Client: A tryptophan sits in a helix beside an exposed strand on my target, a bacterial YgiT-type zinc finger protein.

Target: MGRGRIGEQSPHYSYMLNPHSDVRLSKCPRCGKLTHLRKFALLIHIEAWGVLALGKTCRYCSRCELIMVHQDELEAELEQSFSRIAPEVIGKAYMVLGTMEKKVWQEGLIGRGQPPAEMLKHVAEFKKVYDLEYEPGGWYPADHGPRKRG

Starting minibinder: MSKLFKFLIHFIIFFLDFDNGNIGSYLDEEELERFERILEKLENGEELSKEEQEFYDKIMKEKDEFWSEVNKIIDRQKDYYKFKFKRK

The two are predicted to dock like this:
Amino acid sequence: MGRGRIGEQSPHYSYMLNPHSDVRLSKCPRCGKLTHLRKFALLIHIEAWGVLALGKTCRYCSRCELIMVHQDELEAELEQSFSRIAPEVIGKAYMVLGTMEKKVWQEGLIGRGQPPAEMLKHVAEFKKVYDLEYEPGGWYPADHGPRKRG
Amino acid sequence: MSKLFKFLIHFIIFFLDFDNGNIGSYLDEEELERFERILEKLENGEELSKEEQEFYDKIMKEKDEFWSEVNKIIDRQKDYYKFKFKRK
């Protein structure tokens, strides 16, 4: 069974965009545990164009609840998708806003989606966004200081 | 890809599954065709029927409500990052 609805609770997942093409993130840069692949529906705003809910397999650390996306993969996927749909947006800025509940995303794919503002109730914003920094000896997210739950 | 299809992408949410290339909208196929015909009429300066005008107004209201919420999300998160993608 799937997880509970994302949009019924406060931000659930944290997010990191990996700009380094030689980094695989097979281990979580925050906790060191092994990551695994999991598909998310990423809500993406593309400047001066619109909003996309993209189903994408991402690296995920369950301990940190951290979604990790490789920038080169994401941008290649966006370029491939938009080369047919709207090539004029290739090169525009984008921002990954959060995740959409997968059932709602699937309904949108087949044209049976809810009104758009209603769909946003099934979007979870990220609770924290990390920058990946590189130092000799490893990778780590940028330090934002201690954070208490809740 | 029709001009209408690109227009819908620019104003409302679009759905994509990269693995199989499926593309969707919150409007079903019949509604997309209705909206396409309406946009063509407006582009050509033609009058809309009452039913066409009501449908257009509903869609545009939903667009405005959607973007009101999306802009709030963007404002909360814009300090974290923005990235561009490039043609390969």

Consultant: That is Trp105. The binder's first strand pairs with the target's Val51, Ala53 and Gly55 next to it, while a long binder helix reaches toward Leu97 and Val129. All structures and outcomes here are computed, with nothing measured in a lab.

Client: Does L16V/K84I improve binding? The binder's Leu16 touches the target's Leu52 and Leu54, and its Lys84 touches Lys92 and Ala93.

Consultant: No, predicted binding is neither better nor worse. Val16 keeps those contacts and the backbone hydrogen bonds, so a smaller hydrophobe seems adequate. Ile84 shifts toward the target's Leu78, Ile90 and Tyr94.

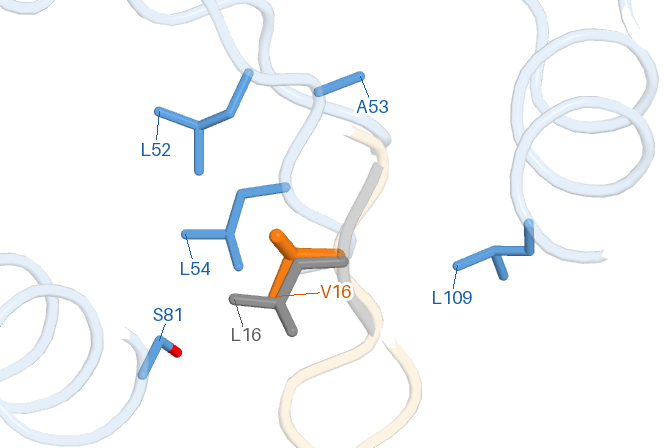
L16V near the target's Leu52 and Leu54, with the old side chain gray, the new one orange and target residues blue. Only one of the repeated predictions is pictured each time, with dashes for its possible hydrogen bonds; some don't hold up in repeat predictions, and the text doesn't count them.

Client: Would I9R/R87K help engagement? Ile9 lies against the target's Trp49 and Ile85, and Arg87 against Glu79.

Consultant: Predicted engagement seems unaffected. Arg9 only grazes Trp49, while Lys87 still meets Glu79. Ile9's hydrophobic contacts may be dispensable.

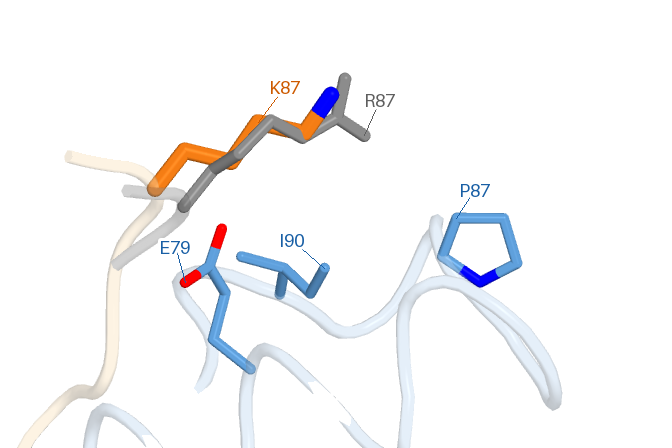
R87K beside the target's Glu79.

Client: With F66L/K84Q, should we expect improvement? Phe66 covers the target's Val51, Pro116 and Leu120, and Lys84 meets Lys92 and Ala93.

Consultant: No, expect a decline. Gln84 keeps its neighbours, but Leu66 loses Val51. Leucine may be too small to span that hydrophobic patch.

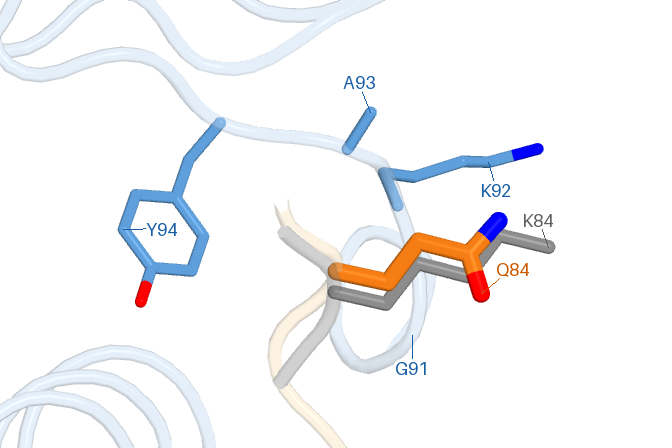
K84Q near the target's Lys92 and Ala93.

Client: Is I13E/F83Y an improvement? Ile13 touches the target's Val51, and Phe83 touches Leu17, Gln71 and Tyr94.

Consultant: No, a predicted regression. Tyr83 keeps those partners, but Glu13 finds none, and the binder's Phe14 loses its backbone bond to Val51. A charge probably suits this greasy strand edge poorly.

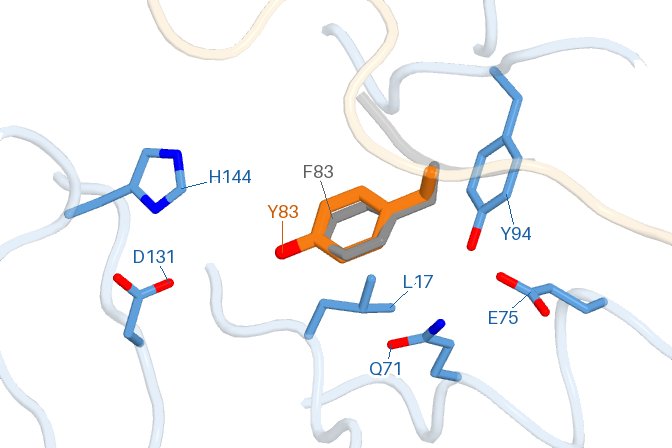
F83Y among the target's Leu17, Gln71 and Tyr94.

Client: Would G24V/I73H help? Gly24 skims the target's Gly108 and Leu109, and Ile73 contacts Leu97 and Glu125.

Consultant: It should hinder engagement, by prediction. Val24 reaches Leu109, and His73 adds Ile6 and a hydrogen bond to Glu125. These gains don't explain the decline.

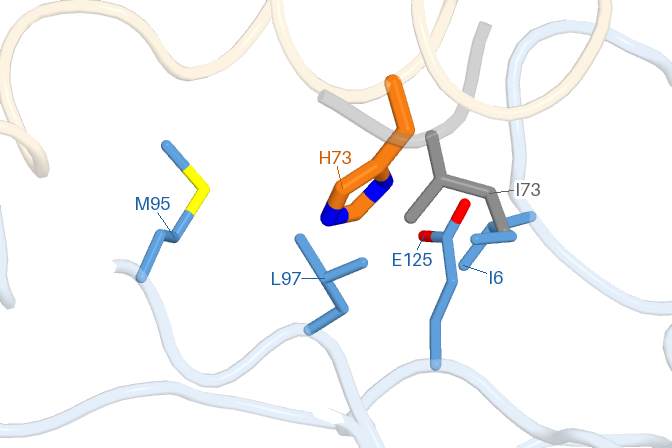
I73H with the target's Ile6, Leu97 and Glu125.

Client: Should E62F/Y80H improve things? Glu62 rests on the target's Pro116, and Tyr80 on Val129.

Consultant: Expect a decline. Both contacts survive and Phe62 adds Met119. The binder's Phe14 loses Leu52 and Ile85, but that also happens in neutral variants, so the cause is unclear.

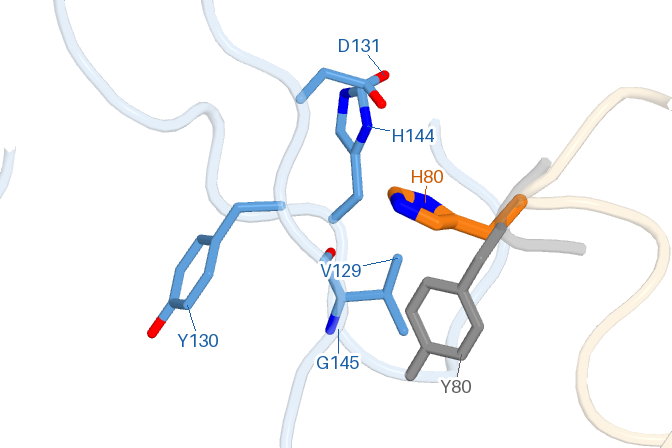
Y80H beside the target's Val129.

Client: Does F14P/I23V bind better? Phe14 touches the target's Trp49, Leu52 and Ile85 and pairs with the Val51 and Ala53 backbone. Ile23 also touches Ile85.

Consultant: No, the prediction is a regression. Pro14 keeps only Leu52 and the Ala53 bond, and Val23 hardly reaches Ile85. Proline lacks both the aromatic ring and an amide hydrogen, which plausibly weakens the strand pairing.

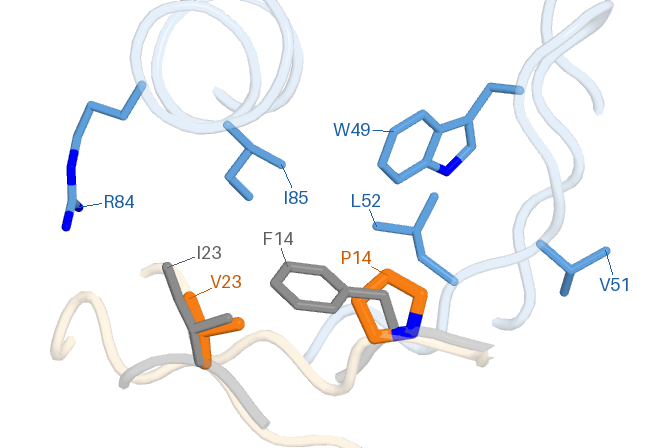
F14P and I23V near the target's Trp49, Val51, Leu52 and Ile85.

Client: Would F66L/I73L/R87K help? Phe66 spans the target's Val51, Pro116 and Leu120, Ile73 meets Leu97 and Glu125, and Arg87 meets Glu79.

Consultant: No, engagement is expected to suffer. Leu73 holds its partners, Lys87 lets go, and Leu66 again misses Val51. That repeated gap is a likely contributor.

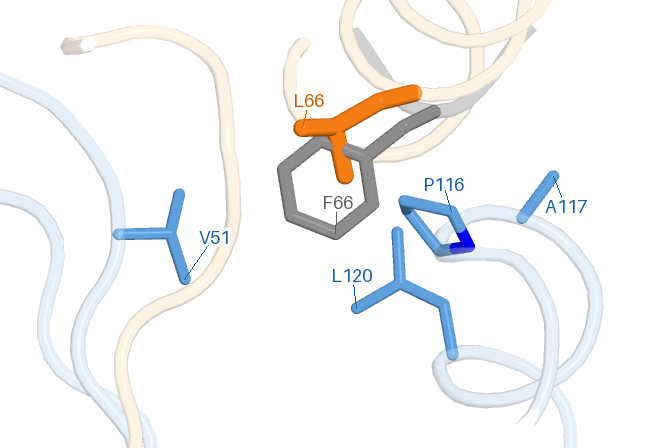
F66L facing the target's Val51, Pro116 and Leu120.

Client: Should we expect gains from Y80S/F83T/F85S? Tyr80 touches the target's Val129, Phe83 lies by Tyr94, and Phe85 nestles among Ile46, Leu78, Ile90 and others.

Consultant: Expect no meaningful change. Those contacts largely vanish, and the binder's Lys84 forms a salt bridge with the target's Asp131. Despite its extensive contacts, this end of the binder apparently contributes little.

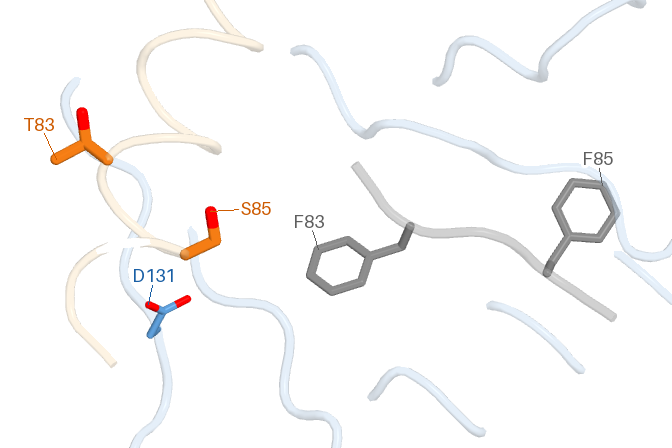
F85S and F83T with the target's Asp131, the old binder overlaid on the new pose.

Client: Is I9G/F15H/Y26L an improvement? Ile9 touches the target's Trp49 and Ile85, and Tyr26 touches Pro115 and Pro116. Phe15 sits among Ala53, Met100, Trp105, Gly108, Leu109 and Met119.

Consultant: No, a computed regression. Gly9 is nearly out of reach, Leu26 trades the prolines for Met119, and His15 loses Ala53 and Met100. A smaller, more polar ring may fill that pocket poorly, though any of the three could be responsible.

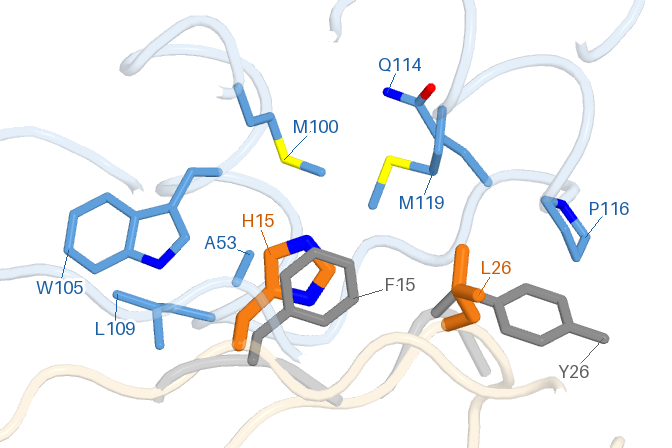
F15H and Y26L near the target's Met100, Trp105, Pro116 and Met119.

Client: Would I13F/F15Y/F83G help? Ile13 meets the target's Val51, Phe15 fills the Trp105 pocket, and Phe83 pairs with Tyr94.

Consultant: It is predicted to hinder engagement. Phe13 and Gly83 have no lasting partners, and Tyr15 stays in the pocket without Ala53 or Met119. The binder's Phe14 again loses its Val51 backbone bond, so frayed pairing may be the cost.

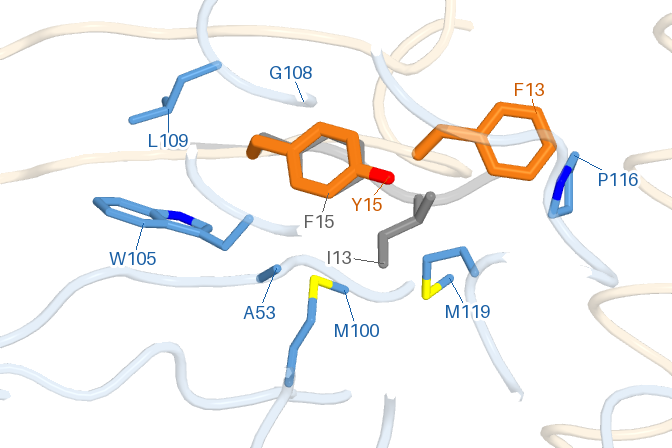
F15Y and I13F near the target's Ala53, Trp105 and Met119.

Client: Should D28M/F66L/K82I improve the binder? Asp28 brushes the target's Gly111, Phe66 covers the Val51 patch, and Lys82 touches Met95.

Consultant: Expect a decline. Met28 remains marginal, Ile82 moves to Arg147, and Leu66 once more lacks Val51. Suspicion of F66L grows, though it never appears alone.

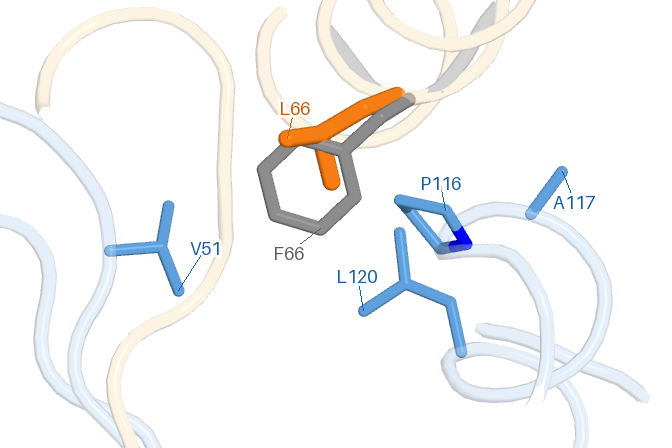
F66L near the target's Val51, Pro116 and Leu120.

Client: Does I12P/D19E improve binding? Ile12 touches the target's Pro116, and Asp19 forms a salt bridge with Lys39.

Consultant: Yes, a predicted improvement, and it becomes the best design so far. Pro12 keeps Pro116, while Glu19 keeps the bridge and adds a hydrogen bond to Thr57. Glutamate's longer reach may help, as may proline stiffening the loop before the strand.

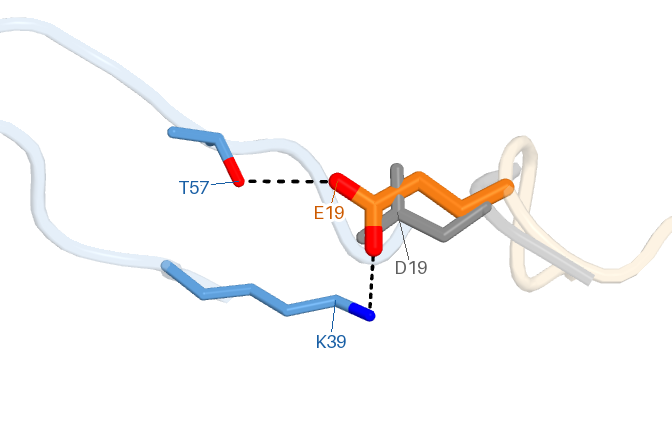
D19E with the target's Lys39 and Thr57.

Client: On that design, would L16F/F66M/Y81V help? Leu16 touches the target's Leu52 and Leu54, Phe66 the Val51 patch, and Tyr81 Met95, Val129 and His144.

Consultant: No, it should hinder engagement in the model. Met66 retains the patch, but Val81 loses contact. Phe16 adds Ser81, Phe82 and Ile85 while the binder's Phe14 loses Leu52 and Phe82, so the neighbouring rings may compete.

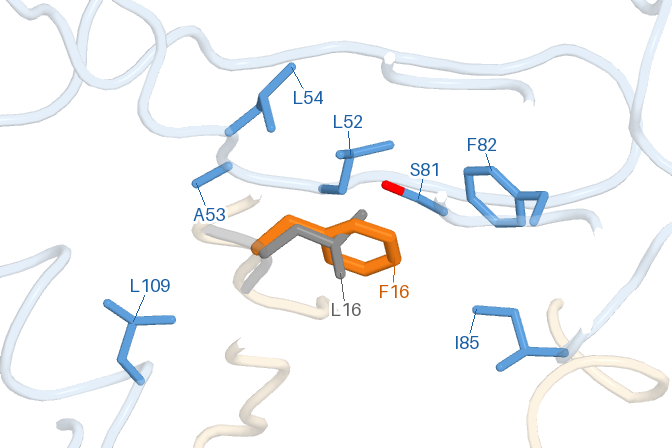
L16F among the target's Leu52, Ser81, Phe82 and Ile85.

Client: Should we expect improvement from I13Y/F15Y/K84A? Ile13 now touches the target's Val51 and Leu52, Phe15 occupies the Trp105 pocket, and Lys84 meets Lys92 and Ala93.

Consultant: Yes, improvement is expected, making this the best design so far. Tyr13 reaches Pro116 and Met119, Tyr15 keeps the pocket apart from Met119, and Ala84 only brushes Tyr94. The binder's Pro12 shifts to Trp49 and Gly50. Since F15Y also appears in a losing variant, its value may depend on Tyr13 covering Met119.

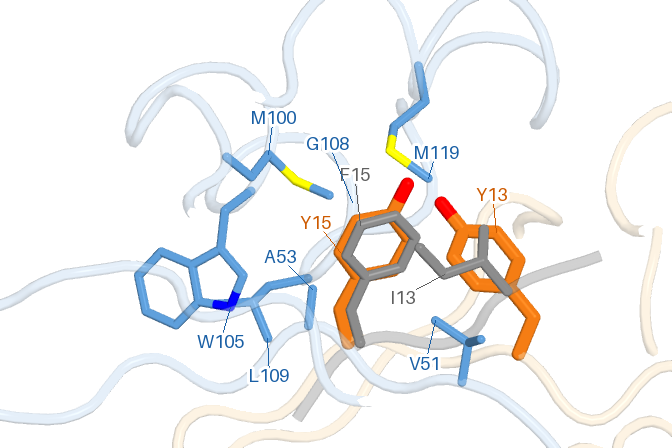
F15Y and I13Y near the target's Ala53, Trp105 and Met119.

Client: Does F5Y/Q77K improve on that? Phe5 touches the target's Arg84 and Ile85, and Gln77 hydrogen-bonds to the Leu97 backbone.

Consultant: Predicted binding is neither better nor worse. Tyr5 keeps only Ile85, and Lys77 swaps the hydrogen bond for Met95 contact and a Glu125 salt bridge, perhaps an even trade.

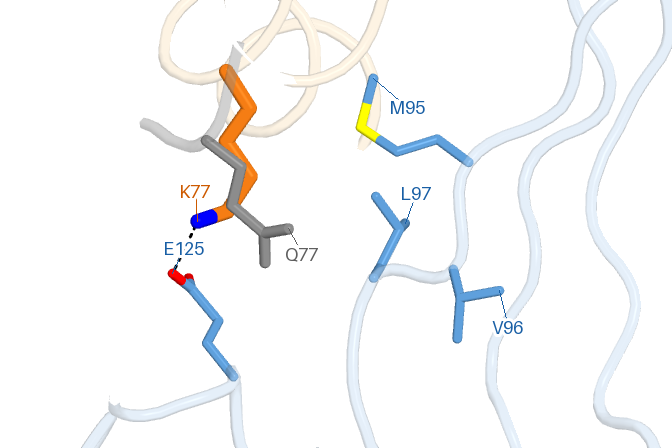
Q77K near the target's Met95, Leu97 and Glu125.

Client: Would I73V/K88Q help? Ile73 touches the target's Leu97, and Lys88 has no stable partner.

Consultant: Modelled engagement seems unaffected. Val73 exchanges Leu97 for Ile6, one hydrophobic contact for another, and Gln88 stays free.

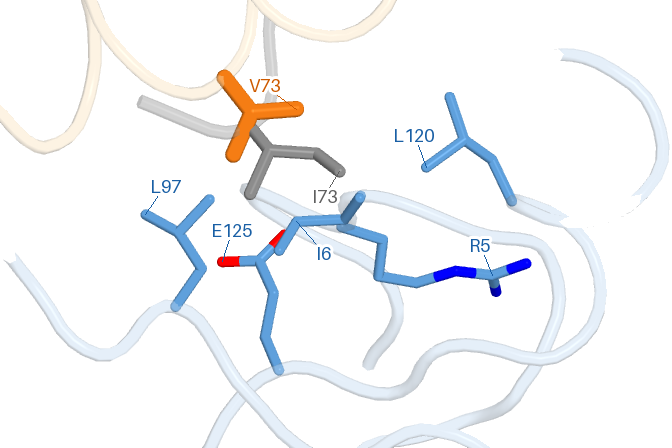
I73V near the target's Ile6 and Leu97.

Client: Which design is best overall?

Consultant: The one carrying I12P/I13Y/F15Y/D19E/K84A. It is predicted to be far better than the start, with a confidently modelled interface.

Final sequence: MSKLFKFLIHFPYFYLDFENGNIGSYLDEEELERFERILEKLENGEELSKEEQEFYDKIMKEKDEFWSEVNKIIDRQKDYYKFAFKRK

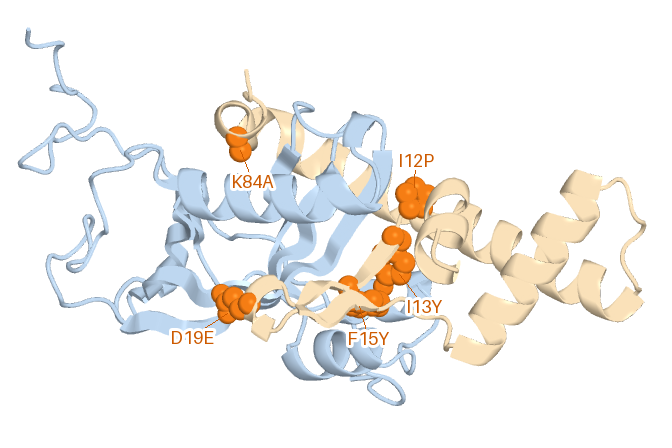
The final complex, with the target pale blue, the binder pale orange and the changed side chains as orange spheres.

Client: What does this target want from a binder?

Consultant: The predictions favor a strand paired with the target's Val51, Ala53 and Gly55, entered through the binder's Pro12. Along it they favor tyrosine at 13 over Pro116 and Met119, phenylalanine at 14 by Trp49 and Leu52, a large aromatic at 15 against Trp105, and leucine or valine at 16. Glutamate at 19 suits Lys39 and Thr57, and phenylalanine at 66 suits Val51, Pro116 and Leu120. Binder positions 83 to 88 seem to matter less.

They disfavor variants with glutamate or phenylalanine at 13, proline at 14, histidine at 15, phenylalanine at 16 or leucine at 66. Every substitution comes with others, so these preferences are inferences.